The target is the minor tail protein.

Target sequence: MASIDYVAKHIKDPDAVLDYPLGWKDWLVPGDTIVNATATLAGGTAAIDQVEHTNDVVTVWLSGGVVGQKCEITVHIVTDQGREDDRTILVTVKQR

Starting antibody Fv, numbered sequentially along each chain: VH: QVQLVQSGAEVKKPGASVKVSCKASGYTFTKYAMQWVRQAPGQGLEWMGEIVTFEDYTEYTENFKDRVTMTRDTSTSTVYMELSSLRSEDTAVYYCARLQLKKGSNVILDVWGQGTLVTVSS VL: DIQMTQSPSSLSASVGDRVTITCGASENINSYLNWYQQKPGKAPKLLIYGASNLEDGVPSRFSGSGSGTDFTLTISSLQPEDFATYYCQNDLSPDMTFGQGTKVEIK

Structure prediction before any mutation:
């Protein structure tokens, strides 16, 4: 079974640079933390500008895109205890 | 076997609240968002909102945002929908449904609970 | 919000008839449109996603077409098990709104 997950369907104005936080608080076991986060984008013309993380939150910064596009952003994390997880969010580019 | 099992029918008075549960099994609960859709007798489907199961993130339609609260419990693989300030027009079958991503960035509701009838009467 | 408007609200047809149901969106949703079938007392069942993609296990007499704002579900030869209510659903925006439904009844 494909491990595909969608956080939320977000709206991105094509003229904005926006951050999208993703929380792993309830997935992480006690005492575990995120030590690495990466993201990939599929679909549309938006771009990932930056990926940052805290101990339990990954923030992905997006820019660009054309109204009517959807893009899938898959975030991959690695934790201090060696666990890994993927989450995919679906972003719709639309005027706000 | 992927399955969503909802709590049983409820009868409520106007002004009360109802909390409907939806227990998931047969898949990794935190990998799929859950949506709630209701259907009044003889009427069409009305999308109410969604809850992301791996964190406390929700989106509600404008019509329900002031009265609905969706929560989840990852330890029991269960989502909850609570609707407050009930009115007679809230009489409906309430469905939970799993959100599935298809190729081409299409999303669908692939697995549905059996529905929970909530009757609001004075 | 994107409003979805179905037509007709109901229709009567005989087994073997070709049935066409339309769905209009209040703004361009490209091909982000799903079709569901619902029988009385049951949860809806997906038929078509992305305007024209037939879901696995759905009979080939069902087809979907359209893009932008105008969409069509067609049943090429109506069968007894196809008497049901059909819903379109917007798949573009986070609020996945449904059309009002089209009831297909036996003539």
């Amino acid at each position: 079974m494909a491990s595909i997950d969608y956080v939320a369907k977000h709206i991105k104005d094509p003229d904005a640079v926006l951050d999208y936080p993703l929380g792993w608080k309830d997935w992480l076991v006690p005492g575990d933390t995120i030590v690495n986060a990466t993201a990939t984008l599929a679909g549309g013309t938006a771009a990932i500008d930056q990926v940052e993380h805290t101990n339990d939150v990954v923030t992905v910064w997006l820019s660009g895109g054309v109204v009517g596009q959807k893009c899938e952003i898959t975030v991959h994390i690695v934790t201090d205890q060696g666990r890994e997880d993927d989450r995919t969010i679906l972003v719709t580019v639309k005027q706000r | 076997q992927v399955q969503l099992v909802q709590s049983g029918a409820e009868v409520k008075k106007p002004g009360a609240s109802v909390k409907v549960s939806c227990k998931a099994s047969g898949y990794t609960f935190t990998k799929y968002a859950m949506q709630w859709v209701r259907q009044a007798p003889g009427q069409g489907l009305e999308w109410m909102g969604e809850i992301v199961t791996f964190e406390d993130y929700t989106e509600y339609t404008e019509n329900f945002k002031d009265r609905v609260t969706m929560t989840r419990d990852t330890s029991t693989s269960t989502v909850y929908m609570e609707l407050s300030s009930l009115r007679s027009e809230d009489t409906a079958v309430y469905y939970c449904a799993r959100l599935q991503l298809k190729k081409g960035s299409n999303v669908i509701l692939d697995v549905w609970g059996q529905g929970t009838l909530v009757t609001v009467s004075s | 919000d994107i409003q979805m408007t179905q037509s007709p609200s109901s229709l009567s047809a005989s087994v073997g008839d070709r049935v066409t149901i339309t769905c209009g969106a209040s703004e361009n949703i490209n091909s982000y449109l799903n079709w569901y079938q619902q029988k009385p007392g049951k949860a809806p069942k997906l038929l078509i996603y992305g305007a024209s993609n037939l879901e696995d296990g759905v009979p080939s007499r069902f087809s979907g077409s359209g893009s932008g704002t105008d969409f069509t579900l067609t049943i090429s030869s109506l069968q007894p098990e196809d008497f049901a209510t059909y819903y379109c659903q917007n798949d573009l925006s986070p609020d996945m709104t449904f059309g009002q439904g089209t009831k297909v009844e036996i003539k």

All structures and binding effects here are computed predictions, and they may be mistaken.

We begin with heavy-chain Y57S + light-chain Y32K, and predicted affinity is far lower. Heavy-chain Y57 originally rests on target A8, and light-chain Y32 on target K70. The variant has no reliable pose, but it removes both rings and would put a lysine beside a lysine, so lost packing and repulsion are plausible causes. The starting antibody remains our working design.

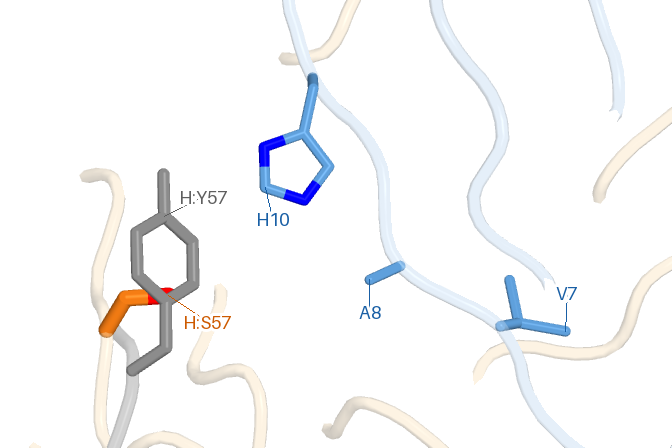
Heavy-chain Y57S near target V7, A8 and H10, with the old side chain gray, the new one orange and target residues blue. Throughout, dashed lines are the polar contacts of just the one model drawn; a bond that most other predictions lack is treated as absent in the text.

Round two, heavy-chain A33H + F54R, gives a poorer predicted binder. The histidine gains packing and a hydrogen bond with target Y6. The arginine trades phenylalanine's contacts with target V7, L22 and G23 for salt bridges to D5 and D85, while heavy-chain K31 loses its own bridge to D85. The new polar contacts may not repay the lost hydrophobic ones.

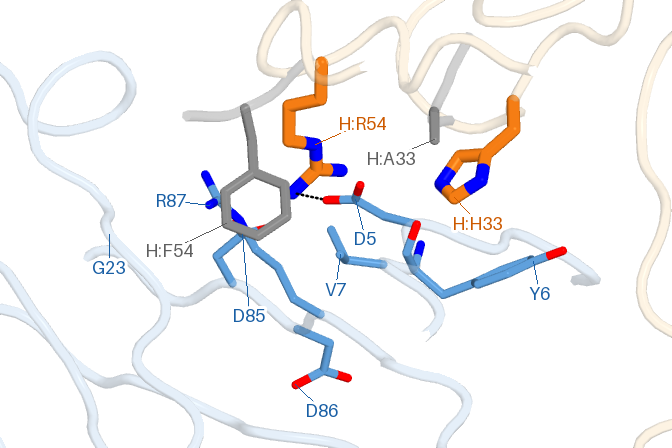
Heavy-chain A33H + F54R among target D5, Y6, V7, D85 and R87.

Next, heavy-chain T30Y + V52W is predicted to be tolerated. The tyrosine exchanges a backbone hydrogen bond to target R87 for packing and hydrogen bonds with W27 and D85. The tryptophan touches target A8 and H10, where valine touched V7. Both rings find room without a net benefit, so neither is kept.

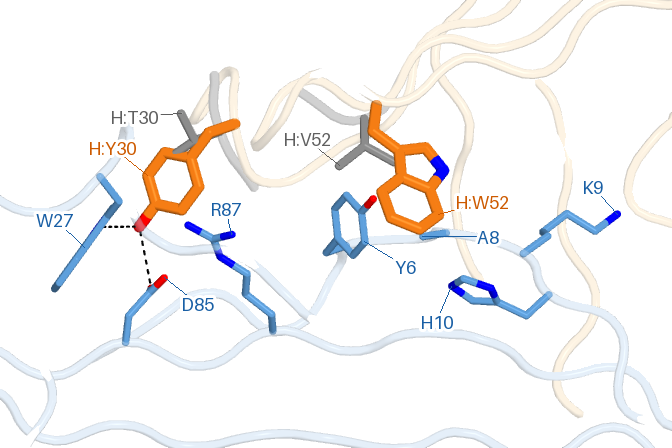
Heavy-chain T30Y + V52W with target A8, H10, W27, D85 and R87.

Heavy-chain A33F + E55I is predicted to be severely damaging. In the working design, the alanine only grazes target D5 and Y6, and the glutamate hydrogen-bonds to the backbone of target G23. Isoleucine's side chain cannot make that bond, and phenylalanine may crowd the interface, though there is no dependable structure to check.

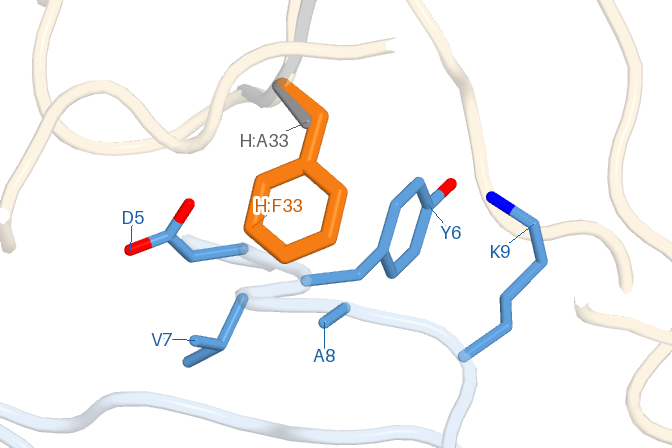
Heavy-chain A33F, overlaid on the earlier pose, beside target D5 through K9.

In round five, heavy-chain L101K + light-chain L92N, predicted affinity is lower. The lysine forms a salt bridge with target E72 but leaves I4, and the asparagine retains little of leucine's packing against target K70 and T92. The pose also shifts, separating heavy-chain L99 from target Y6. The added charge pair apparently cannot cover these losses.

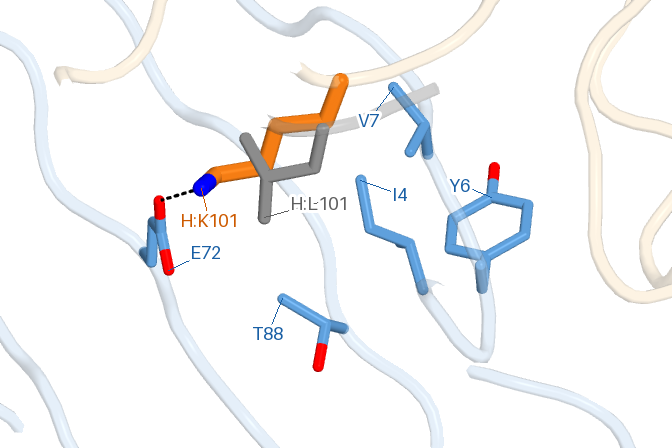
Heavy-chain L101K with target I4, Y6, V7 and E72.

Heavy-chain Y57W + light-chain E27V leaves predicted affinity about level. The tryptophan gives up tyrosine's contact with target A8 and merely brushes K9, while light-chain position 27 has no stable contact either way. This suggests that the packing on A8 is dispensable. The working design is unchanged.

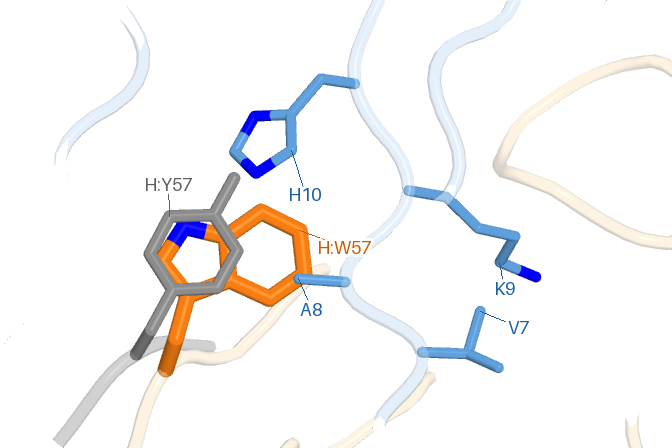
Heavy-chain Y57W alongside target V7 through H10.

Heavy-chain L99E + S105R makes a much poorer predicted binder. The leucine normally lies against target Y6, and the serine nestles against target K70 and E72, hydrogen-bonding to both. No trustworthy pose emerges, but a charge in place of hydrophobic packing could be costly, as could a long, positive arginine beside K70.

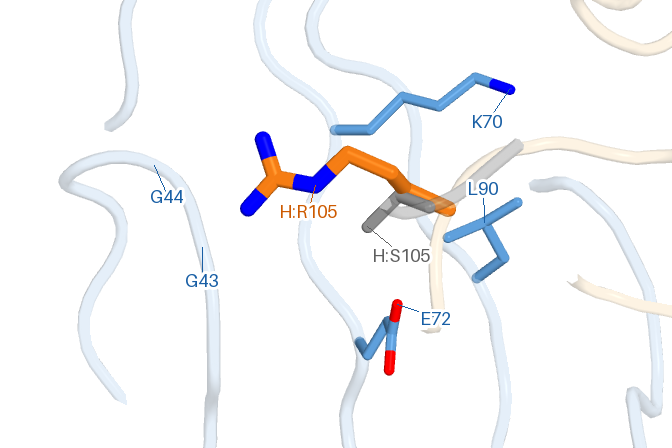
Heavy-chain S105R, overlaid on the earlier pose, near target K70, E72 and L90.

With heavy-chain Y27Q + S105D, predicted affinity is lower. Heavy-chain position 27 has no lasting target contact before or after. The aspartate holds on to target K70 but loses all of serine's contacts with E72, plausibly because the acids repel. A small, neutral side chain seems to suit this spot between opposite charges.

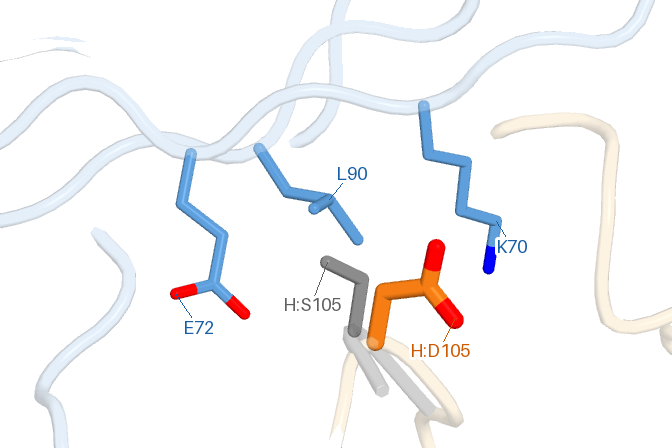
Heavy-chain S105D with target K70, E72 and L90.

Round nine, heavy-chain T30Y + V107D, is predicted to be strongly damaging. The valine had leaned on target Y6, and the variant cannot be placed with confidence. Since T30Y was tolerated in another pairing, suspicion falls on the aspartate, whose charge would be expensive to bury against an aromatic ring.

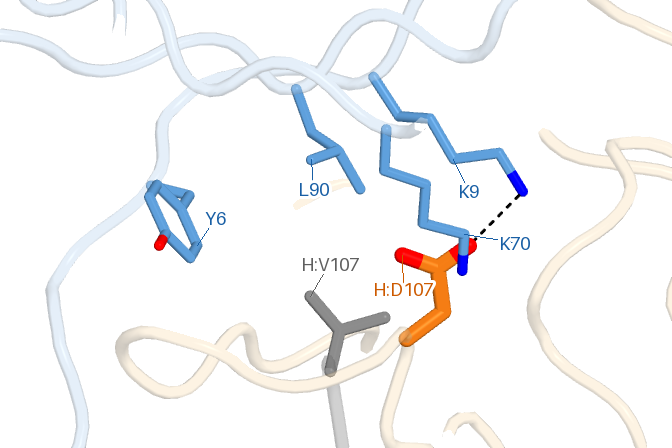
Heavy-chain V107D amid target Y6, K9, K70 and L90.

Heavy-chain L101P + light-chain Y32F is predicted to be roughly neutral. Proline keeps the contact with target I4 and swaps E72 for Y6. Phenylalanine lies against target K70 as tyrosine did, suggesting that the hydroxyl adds little. We still carry the starting sequence forward.

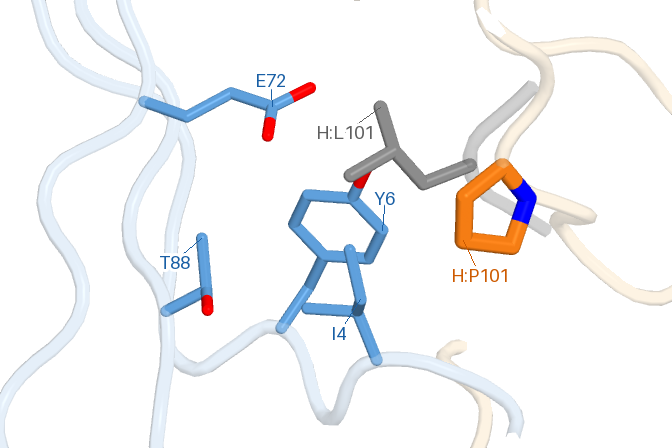
Heavy-chain L101P near target I4, Y6 and E72.

Round eleven, heavy-chain K31R + light-chain S93D, gives higher predicted affinity. Arginine keeps lysine's salt bridge to target D85 and its hydrogen bond to the D86 backbone, adding a bridge to D5 and packing against R87. The aspartate forms a salt bridge with target K94, which serine scarcely reached. The pose shifts too, moving heavy-chain L99 from target Y6 to K9. Better charge pairing on either chain could explain the gain, and both mutations enter the working design.

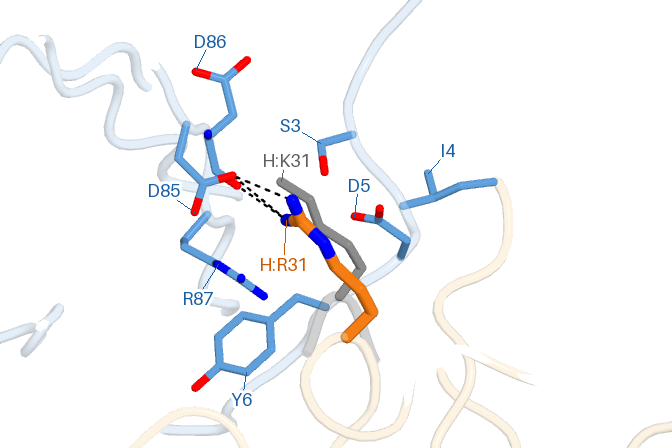
Heavy-chain K31R with target D5, Y6, D85, D86 and R87.

On that background, heavy-chain V52A + light-chain D95E is predicted to be advantageous. The valine, by now touching target Y6 and A8, gives way to an alanine on V7. Heavy-chain Y32 gains packing against target I4, and heavy-chain S105 against target K70. The smaller residue may let the loops settle, although light-chain position 95, which has no steady contact in either form, could act indirectly. Both mutations are kept.

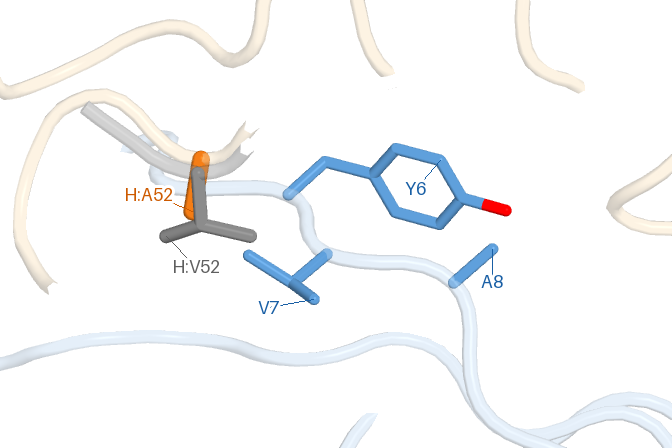
Heavy-chain V52A beside target Y6, V7 and A8.

For heavy-chain A33Y + F54N, predicted affinity is far lower than for the updated working design. Tyrosine packs along target Y6 to A8 and hydrogen-bonds to the backbone there. Asparagine, however, abandons the patch that phenylalanine covered, target L22, G23, W24 and W27, and only skims D26 and R87. Heavy-chain T30 and R31 also lose contacts with target R87. As in round two, gains at position 33 seem unable to offset losing the ring, and the added bulk may itself hurt.

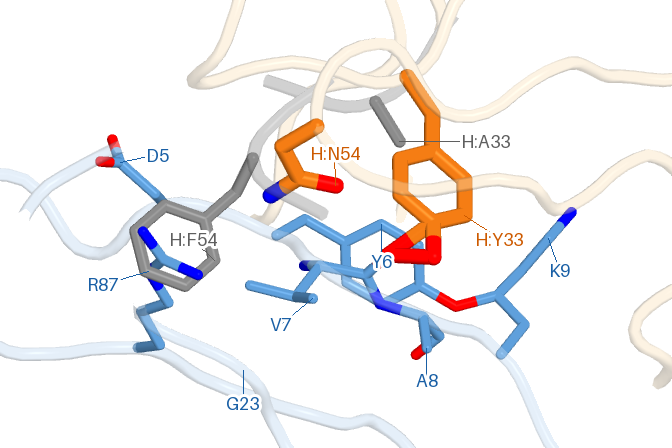
Heavy-chain A33Y + F54N with target Y6, V7, A8, G23 and R87.

Heavy-chain E55D + K103E is an equally good predicted binder, more or less, and is not adopted. The shorter acid still hydrogen-bonds to the backbone of target G23, though it no longer touches L22. Heavy-chain position 103 makes no stable contact with either charge. Heavy-chain S105 loses its backbone bond to target E72, with little apparent cost.

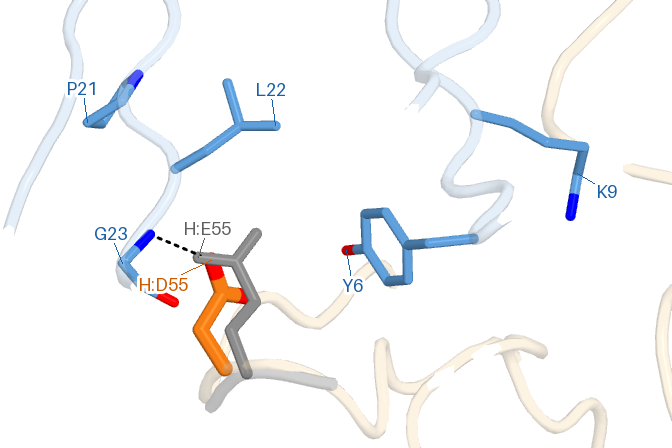
Heavy-chain E55D near target P21, L22 and G23.

Round fifteen, heavy-chain R31K + light-chain D93G, is predicted to be damaging. Lysine still pairs with target D85 but lacks arginine's hydrogen bond to the D86 backbone, and glycine forfeits the salt bridge to target K94. This agrees with round eleven, but the two positions again change together, so we cannot divide the effect between them.

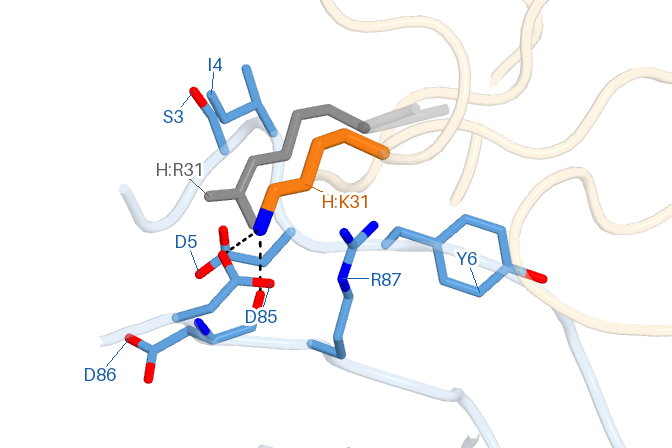
Heavy-chain R31K with target D5, D85, D86 and R87.

Light-chain N30T + D91I yields a poorer predicted binder. Threonine loses asparagine's hydrogen bond to the backbone of target G68. Isoleucine preserves the backbone bond to target K70 but cannot form aspartate's salt bridge. Either polar loss could matter, as could the heavy chain's lost packing on target L22 and W27.

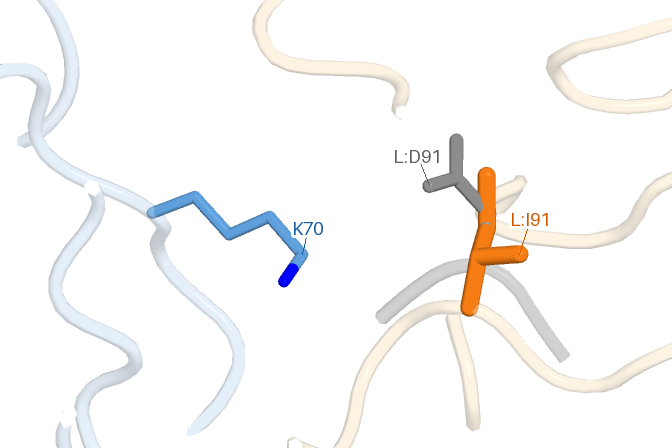
Light-chain D91I beside target K70.

With heavy-chain R31D + light-chain D91N, predicted affinity is much lower. The new aspartate pairs with target R87, but loses D85 and D86 and sits near the like-charged D5. The asparagine, though similar in shape to the acid it replaces, keeps only the backbone bond to target K70. Both mutations appear to spoil the charge match.

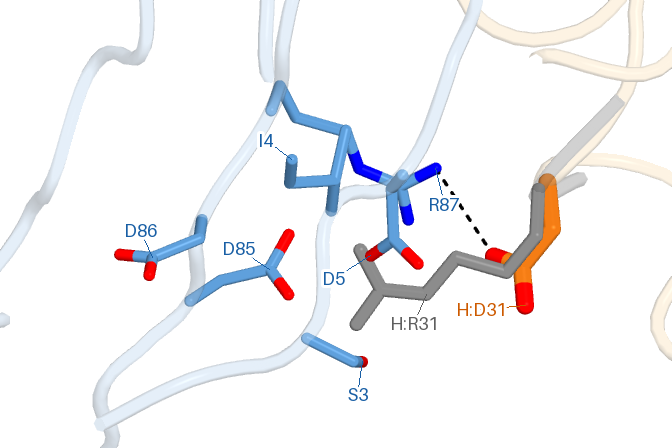
Heavy-chain R31D among target D5, D85, D86 and R87.

The best design is therefore the one from round twelve, carrying heavy-chain K31R + V52A and light-chain S93D + D95E. Its predicted affinity is far higher than the starting antibody's, and its interface is modelled with moderate confidence.

Final sequence: VH: QVQLVQSGAEVKKPGASVKVSCKASGYTFTRYAMQWVRQAPGQGLEWMGEIATFEDYTEYTENFKDRVTMTRDTSTSTVYMELSSLRSEDTAVYYCARLQLKKGSNVILDVWGQGTLVTVSS VL: DIQMTQSPSSLSASVGDRVTITCGASENINSYLNWYQQKPGKAPKLLIYGASNLEDGVPSRFSGSGSGTDFTLTISSLQPEDFATYYCQNDLDPEMTFGQGTKVEIK

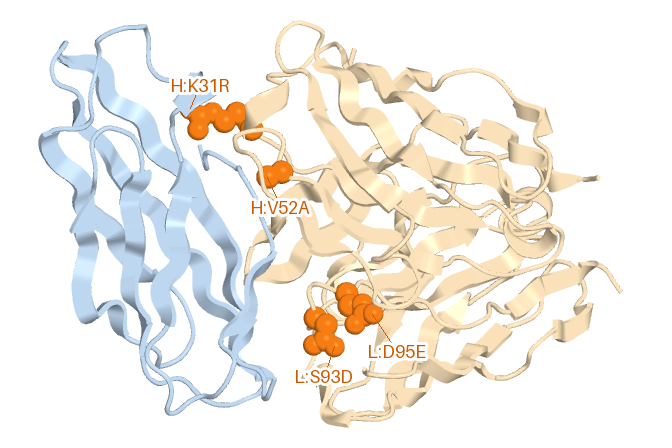
The whole final complex, with the target pale blue, the binder pale orange and the side chains that differ from the start as orange spheres.

So what does this target want? Because the mutations come in pairs, each preference is an inference. The predictions favor matched charges: arginine at heavy-chain 31, facing target D85 and the D86 backbone, and aspartates at light-chain 91 and 93, facing target K70 and K94. They favor phenylalanine at heavy-chain 54 over the patch around target L22 and W27, an aromatic ring at light-chain 32 against target K70, and hydrophobic side chains at heavy-chain 99, 101 and 107 and light-chain 92. Hydrogen bonds come from a small, neutral serine at heavy-chain 105, either acid at heavy-chain 55 and asparagine at light-chain 30. Alanine is favored at heavy-chain 33 and 52, although 52 can also accommodate tryptophan.

The predictions argue against putting charges at the hydrophobic positions or at heavy-chain 105, removing the acids that meet the target's lysines, and enlarging heavy-chain 33. They also disfavor giving up heavy-chain F54, even when new salt bridges or hydrogen bonds appear in exchange.